# Mutating a minibinder against an archaeal metallo-beta-lactamase domain

The target is metallo-beta-lactamase domain-containing protein 1 from a Methanomassiliicoccales archaeon, possibly just one domain of it. The binder is a helical protein of 65 residues.

Target sequence: MSLRVEVLCTGWIIKEHGMVVEAHSTSSVVLGGKDVIVVDTSDGVMRREIEHNLERLGLVPEDISVVVSTHLHHDHVSNDDLFPRARKIAHEGEGPASGREMMKEDELQLGAGIRIVHTPGHTRGAVSVFVEADKRIVIAGDALPTKDNYVKMVPPGLNYDPELAMESIRKIVGWADVVVPGHGPPFMVRH

Starting binder: DERRRRLLRQFRRGLRNYKREEGGRISARSERRLIRYVRILLEHFQIRDPAVLRKLEREIRRAFR

In silico complex, binder last:
Amino acid sequence: MSLRVEVLCTGWIIKEHGMVVEAHSTSSVVLGGKDVIVVDTSDGVMRREIEHNLERLGLVPEDISVVVSTHLHHDHVSNDDLFPRARKIAHEGEGPASGREMMKEDELQLGAGIRIVHTPGHTRGAVSVFVEADKRIVIAGDALPTKDNYVKMVPPGLNYDPELAMESIRKIVGWADVVVPGHGPPFMVRH
Amino acid sequence: DERRRRLLRQFRRGLRNYKREEGGRISARSERRLIRYVRILLEHFQIRDPAVLRKLEREIRRAFR
Repeated sequence: MSLRVEVLCTGWIIKEHGMVVEAHSTSSVVLGGKDVIVVDTSDGVMRREIEHNLERLGLVPEDISVVVSTHLHHDHVSNDDLFPRARKIAHEGEGPASGREMMKEDELQLGAGIRIVHTPGHTRGAVSVFVEADKRIVIAGDALPTKDNYVKMVPPGLNYDPELAMESIRKIVGWADVVVPGHGPPFMVRH
Repeated sequence: DERRRRLLRQFRRGLRNYKREEGGRISARSERRLIRYVRILLEHFQIRDPAVLRKLEREIRRAFR
């Protein structure tokens, strides 16, 4: 069975005068493997869109067996409660978080062709999900928050370490054919 | 404490940019967006002290006077 990545909601941001003043993350689901994996659950504004797109895919929330949080900012985790049966996975670099399985590794395999990869810079524990589908797809989270970060090769505006953030961007775009950014629709990487 | 200094510097640059763009006054819409930006900064720098939020909200509201 081939792996697929589907968007549950397309996130977006509003910038004014160089500042992010509103943010809603993209939520994605990985299908075709052993687990049904959601990557980021966005925030309350996007909840209905997530529910609608699950229904369009023939899924109910209880079908989700894993939720991966790319990091623990509220606009990536606010609908985690929608998935009561799912294991909730984040990286320990995000700090203590009760009710979550905290990975320590630089990579964690979630089944054939699916890896959670430590991609720090935006936050210390930021991760991205690398999926070997018909294309190489990376669900980047805020390691690569918008297409502009790829086009301009600049780090996220909000980061703790811009050099580490650029290293993470290079890792993502060096492997991916398609990136799902933290905010916005999927885009193609040119090699 | 270093986190608070970085947050304050970013916030004050943002407030200055809004004042300059809007001729020294901040609209109600811009006020709302600056409050959202403050909350984003507080989350990023992991500052949970509600007094910091209240202080920054007061700075924003003074900009409407």

The site has two parts. One is a stretch of the target's strands and their connecting loop, where Glu16, His17 and Glu22 flank nonpolar Met19, Val20 and Val21. The other is a group of target loops carrying His73, His74, Asp75 and Leu158. The binder's first helix meets the strands, and its second spans both parts.

Nothing here is measured in the laboratory: structures and binding effects are all computational predictions. Each mutant is built on the best design so far, the reference, and compared with it. Below, residues belong to the binder unless marked as the target's.

## 1. Tyr18Leu/Tyr37Met/Glu43Tyr/His44Leu

This mutant is expected to be a much weaker binder than the starting design. In the reference, Tyr18 and Tyr37 lie against target Met19, Glu43 hydrogen-bonds to target His74, and His44 nestles among target His73, His122, Leu158 and Asn159. With both ends of the interface altered, no reliable complex emerges, and no one mutation can be blamed.

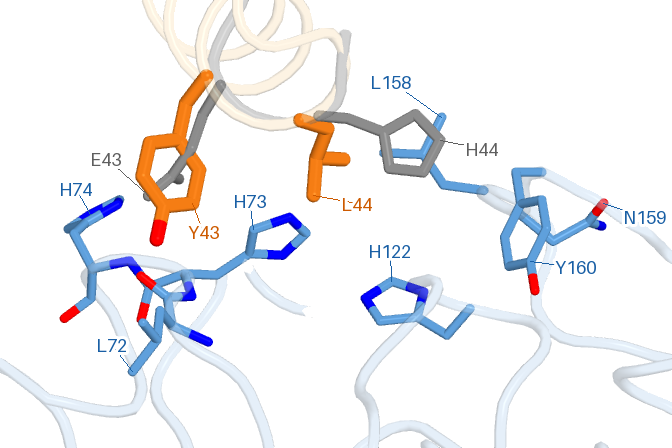
His44Leu and Glu43Tyr, overlaid on the earlier pose near target His73, His74 and Leu158, with old side chains gray, new ones orange and target residues blue. Dashes in these pictures mark polar contacts in a single prediction; the text goes by what most predictions agree on, which may be fewer bonds.

## 2. Glu43Val

Glu43Val is expected to hurt severely. In the second helix, Glu43 hydrogen-bonds to both the side chain and backbone of target His74. Valine removes a negative charge near target Asp75, but its side chain can make neither bond, and the binder has no dependable placement. The bonds probably matter more than the repulsion.

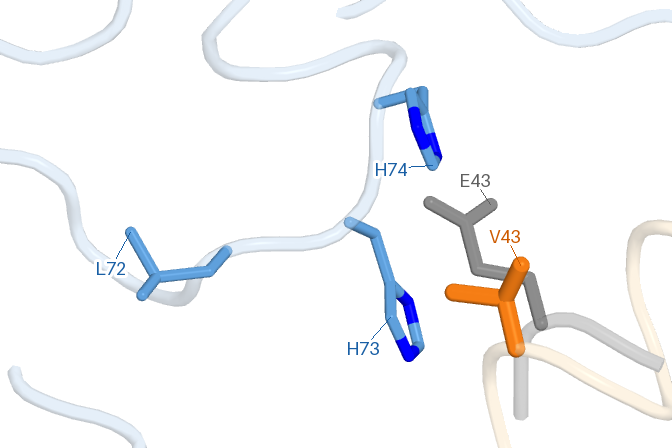
Glu43Val beside target Leu72, His73 and His74.

## 3. Tyr37Asp

With Tyr37Asp, we expect far weaker binding. The tyrosine, midway along the second helix, rests on target Met19. Aspartate offers a charge and little nonpolar surface, plausibly a poor partner for methionine, and the model finds no convincing pose.

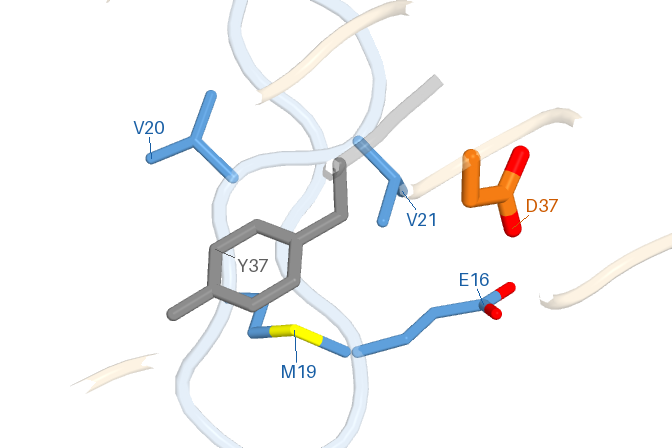
Tyr37Asp with target Glu16, Met19, Val20 and Val21.

## 4. Tyr18Leu

Tyr18Leu alone is expected to hurt. Leucine, in the first helix, still touches target His17 and Met19 but loses the tyrosine's hydrogen bond and packing with target Glu16. Asn17 also comes off target His17. Either the lost hydroxyl or the smaller surface could be responsible.

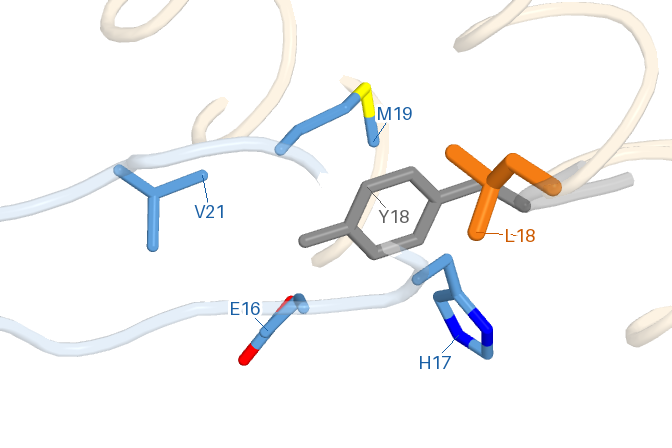
Tyr18Leu facing target Glu16, His17 and Met19.

## 5. Arg29Phe/Arg36Glu/Tyr37Leu/Gln46Ile

These mutations together are expected to weaken binding greatly. Arg29 and Arg36 form salt bridges with target Glu16 and Glu22, respectively. Both are removed, and position 36 now matches its former partner's charge. Tyr37 also loses its ring, while Gln46 only grazes target Glu94 to begin with. Electrostatics may contribute, but without a credible pose the causes stay tangled.

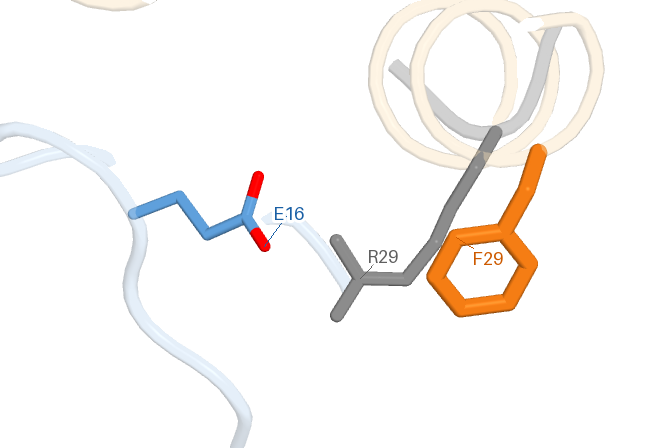
Arg29Phe, overlaid on the earlier pose, near target Glu16.

## 6. Ile40Phe

A much weaker binder is expected from Ile40Phe. Isoleucine sits on target Val20 and Val21, in the middle of the interface. Phenylalanine is also hydrophobic, yet no reliable complex forms in the model, suggesting that its rigid ring is too bulky here.

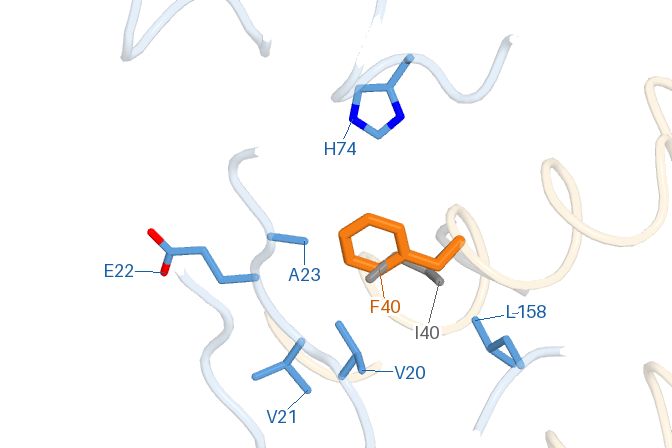
Ile40Phe among target Val20, Val21, Glu22 and Ala23.

## 7. Gly14Trp/Glu21Leu/Ile40Leu/His44Phe

This combination is expected to hurt badly. Tryptophan replaces a glycine that just brushes target Met19, and the other mutations reshape contacts with the target's His17, paired valines and Leu158 loop. Crowding is conceivable, but the pose is too uncertain to show where.

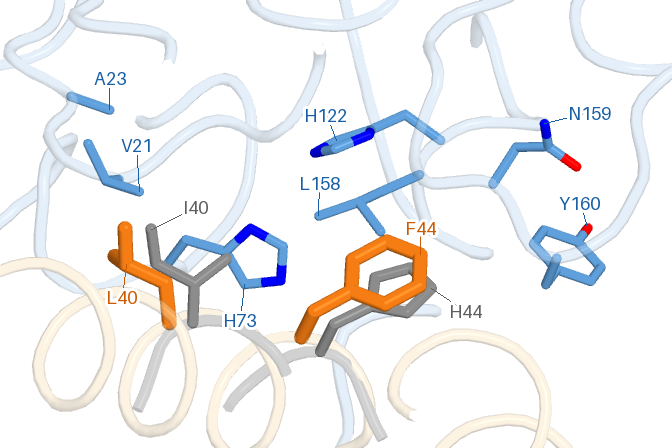
His44Phe and Ile40Leu near target Val21, His73 and Leu158.

## 8. Tyr18Trp

Tyr18Trp is expected to help, and this mutant becomes the reference. The indole keeps the packing on target Glu16, His17 and Met19 and reaches target Val21, which Arg36 now touches too. The tyrosine's hydrogen bond disappears, as do the Arg29 salt bridge, Asn17's packing on target His17 and Arg33's on target Glu16. Broader coverage apparently outweighs these losses, so leucine's shortcoming was probably size.

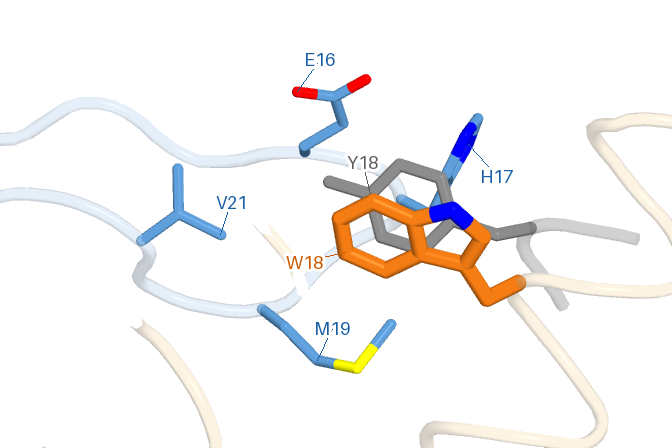
Tyr18Trp against target Glu16, His17, Met19 and Val21.

## 9. Glu21Lys/Ser27Thr/Arg36Gly/Glu43Asp

This mutant is expected to be a stronger binder, and all four mutations join Trp18 in the new reference. The shorter Asp43 keeps both hydrogen bonds to target His74, despite lying near target Asp75, and its backbone adds one to target His73. Lys21 still packs on target His17, and loop position 27 stays clear of the target.

Gly36 gives up the salt bridge to target Glu22, which Ile40 now touches. Arg29 regains its bridge to target Glu16, while His44 loses a hydrogen bond to the backbone of target Asn159. A closer fit at position 43 is plausible, but the credit belongs to the set.

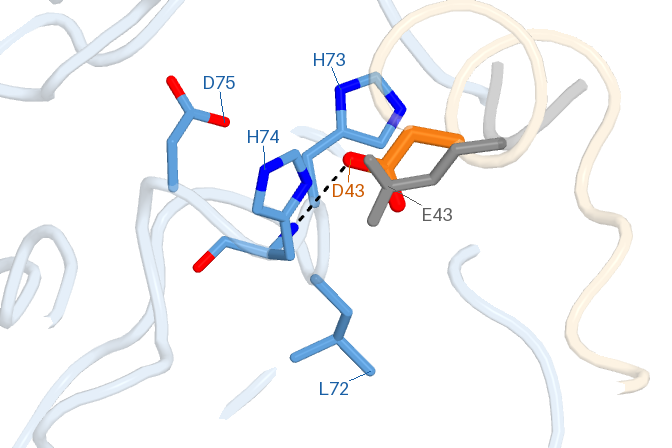
Glu43Asp beside target His73, His74 and Asp75.

## 10. Ser30Ala/Arg39Lys/His44Phe/Gln46Ala

Here a weaker binder is expected. Phe44 adds target Asn159 to its contact with target Leu158, but Lys39 loses the arginine's packing on target His74, and Trp18 slips off target Val21. Neither alanine contacts the target steadily, though Ser30 did not either and Gln46 hardly did. The lost packing may outweigh the gain.

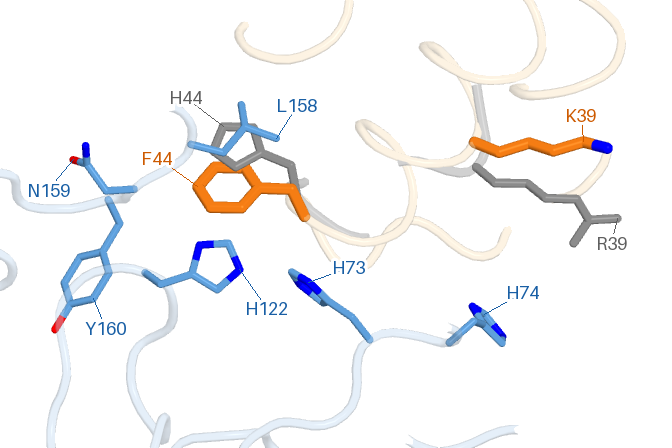
His44Phe and Arg39Lys near target His74, Leu158 and Asn159.

## 11. Trp18Val

Trp18Val is expected to hurt a great deal. Valine only skims target His17 and Met19 and misses target Glu16 and Val21, while binder Glu22 loses its hydrogen bond to target His17. The predictions at this position follow size: tryptophan leads, then tyrosine, with the smaller aliphatic residues behind.

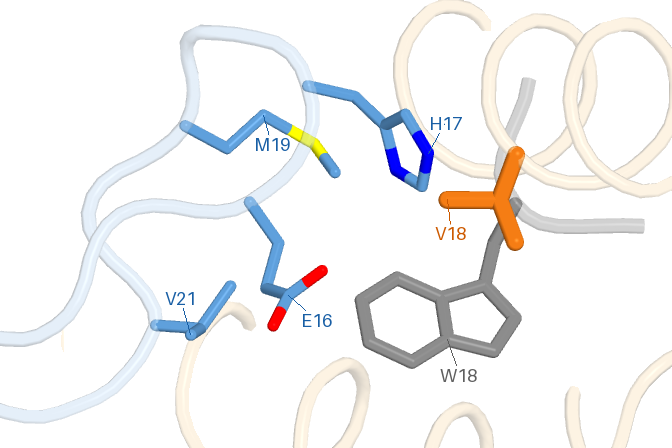
Trp18Val opposite target Glu16, His17, Met19 and Val21.

## 12. Lys21Leu/Asp43Glu/His44Gln/Gln46Phe

We expect this mutant to bind far more weakly. Glu43 keeps its hydrogen bonds to target His73 and the backbone of target His74, but loses the bond to the His74 side chain and the packing on His73, which Phe46 now touches. Leu21 and Gln44 preserve the old contacts, while Asn17 loses its hydrogen bond to the backbone of target His17. These modest shifts do not fully explain so large a drop.

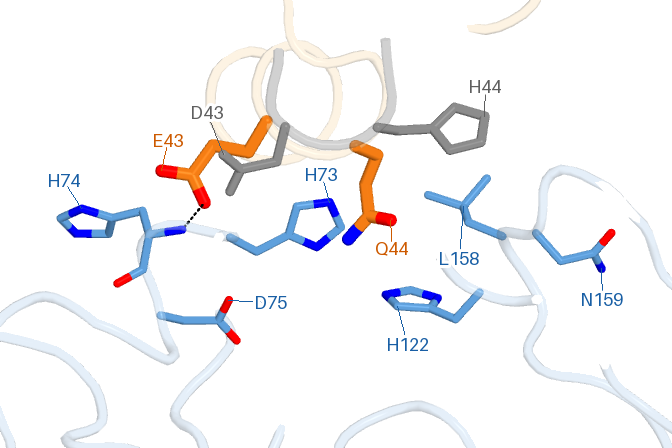
Asp43Glu and His44Gln near target His73, His74 and Leu158.

## 13. Lys21Ser/Tyr37Met/Ile40Val/Gln46Tyr

This set is expected to make little difference, so the reference stays. From its loop, Tyr46 hydrogen-bonds to target Glu94 and the backbone of target Leu72 and His73. Ser21 bonds to target His17, and Arg6 reaches target Tyr160. Against that, Met37 keeps target Met19 but loses Val21, Val40 keeps the target's valines but loses its Glu22, and Asp43 drops its bond to the side chain of target His74. Gains at the edges may offset thinner central packing.

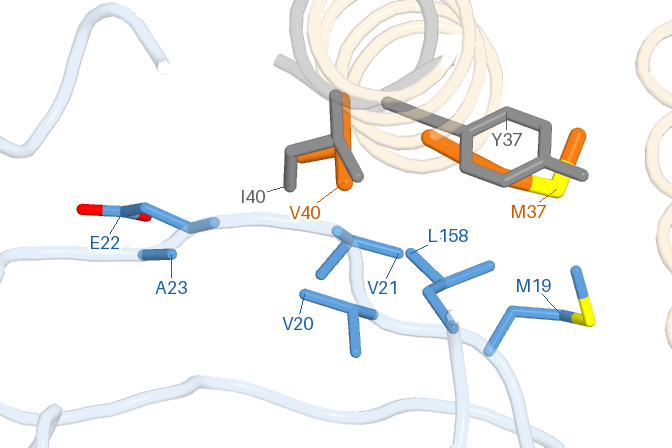
Ile40Val and Tyr37Met over target Met19, Val20 and Val21.

## 14. Leu34Met

Leu34Met is expected to weaken binding. Leucine, in the second helix, barely reaches target Met19, and methionine makes no lasting contact. Trp18 also loses target Val21, so Leu34 may act indirectly, by helping to position the tryptophan.

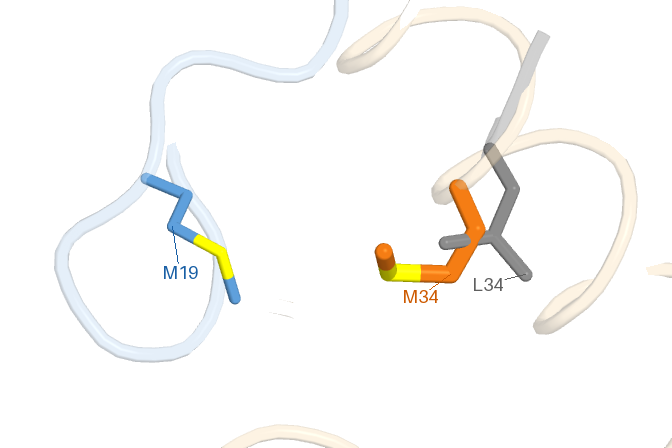
Leu34Met near target Met19.

## 15. Glu22Asp/Leu34Tyr/Gly36Pro/His44Met

The expectation for this mutant is much weaker binding. It shortens binder Glu22, which hydrogen-bonds to target His17, enlarges Leu34, replaces the histidine on target Leu158, and puts proline inside the second helix. Proline often disrupts helices, but with no trustworthy pose it is only one suspect.

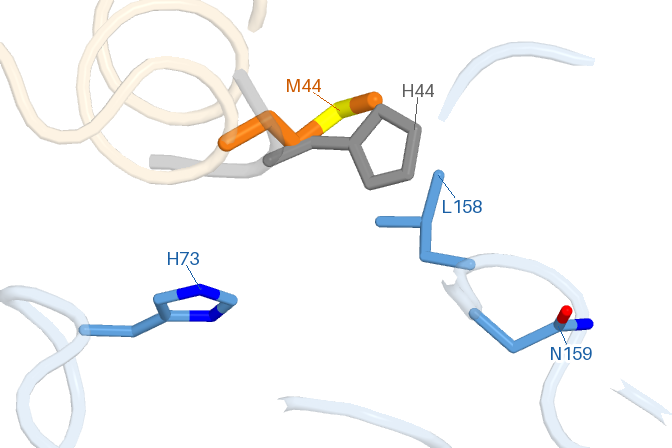
His44Met near target His73, Leu158 and Asn159.

## 16. Asn17Arg/Lys19Arg/Ile47Val/Arg54Glu

These mutations are expected neither to help nor to hurt appreciably, and none is kept. Arg17 makes the same hydrogen bond as asparagine to the backbone of target His17. Positions 19, 47 and 54 have no persistent target contact before or after, which fits the unchanged outcome.

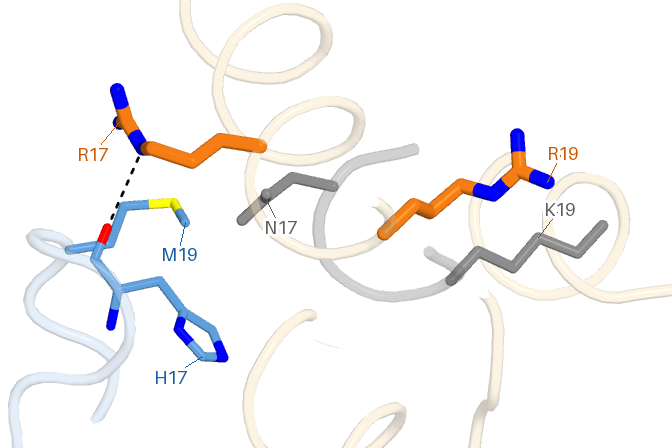
Asn17Arg and Lys19Arg near target His17 and Met19.

## The best design

The best design is mutant 9, carrying Tyr18Trp/Glu21Lys/Ser27Thr/Arg36Gly/Glu43Asp. Its interface is modelled with confidence, and it is expected to be a much stronger binder than the starting design.

Final binder: DERRRRLLRQFRRGLRNWKRKEGGRITARSERRLIGYVRILLDHFQIRDPAVLRKLEREIRRAFR

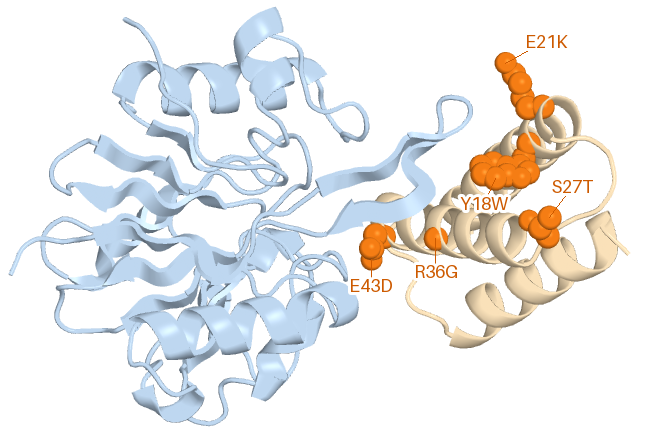
The final complex, with the target pale blue, the binder pale orange and the side chains that differ from the start as orange spheres.

## What this target wants

Along the strands, the predictions favor a large aromatic at binder position 18, preferably tryptophan, covering target Glu16, His17, Met19 and Val21. Position 37 suits tyrosine against target Met19, with methionine tolerated in one combination. Position 40 suits a compact branched residue such as isoleucine on the target's valines. Around these, the best model has Arg29 and Arg33 pairing with target Glu16, and binder Glu22 bonding to target His17.

At the histidine loop, the predictions favor a carboxylate at position 43 that hydrogen-bonds to target His74, with aspartate in the best design. Arg39 and His44 add packing on target His74 and Leu158, though neither is tested alone.

The changes to avoid, on these predictions, are smaller aliphatic residues at 18, methionine at 34, aspartate at 37, phenylalanine at 40 and valine at 43. Extra hydrogen bonds at the rim bring no expected gain when the central contacts thin out alongside them.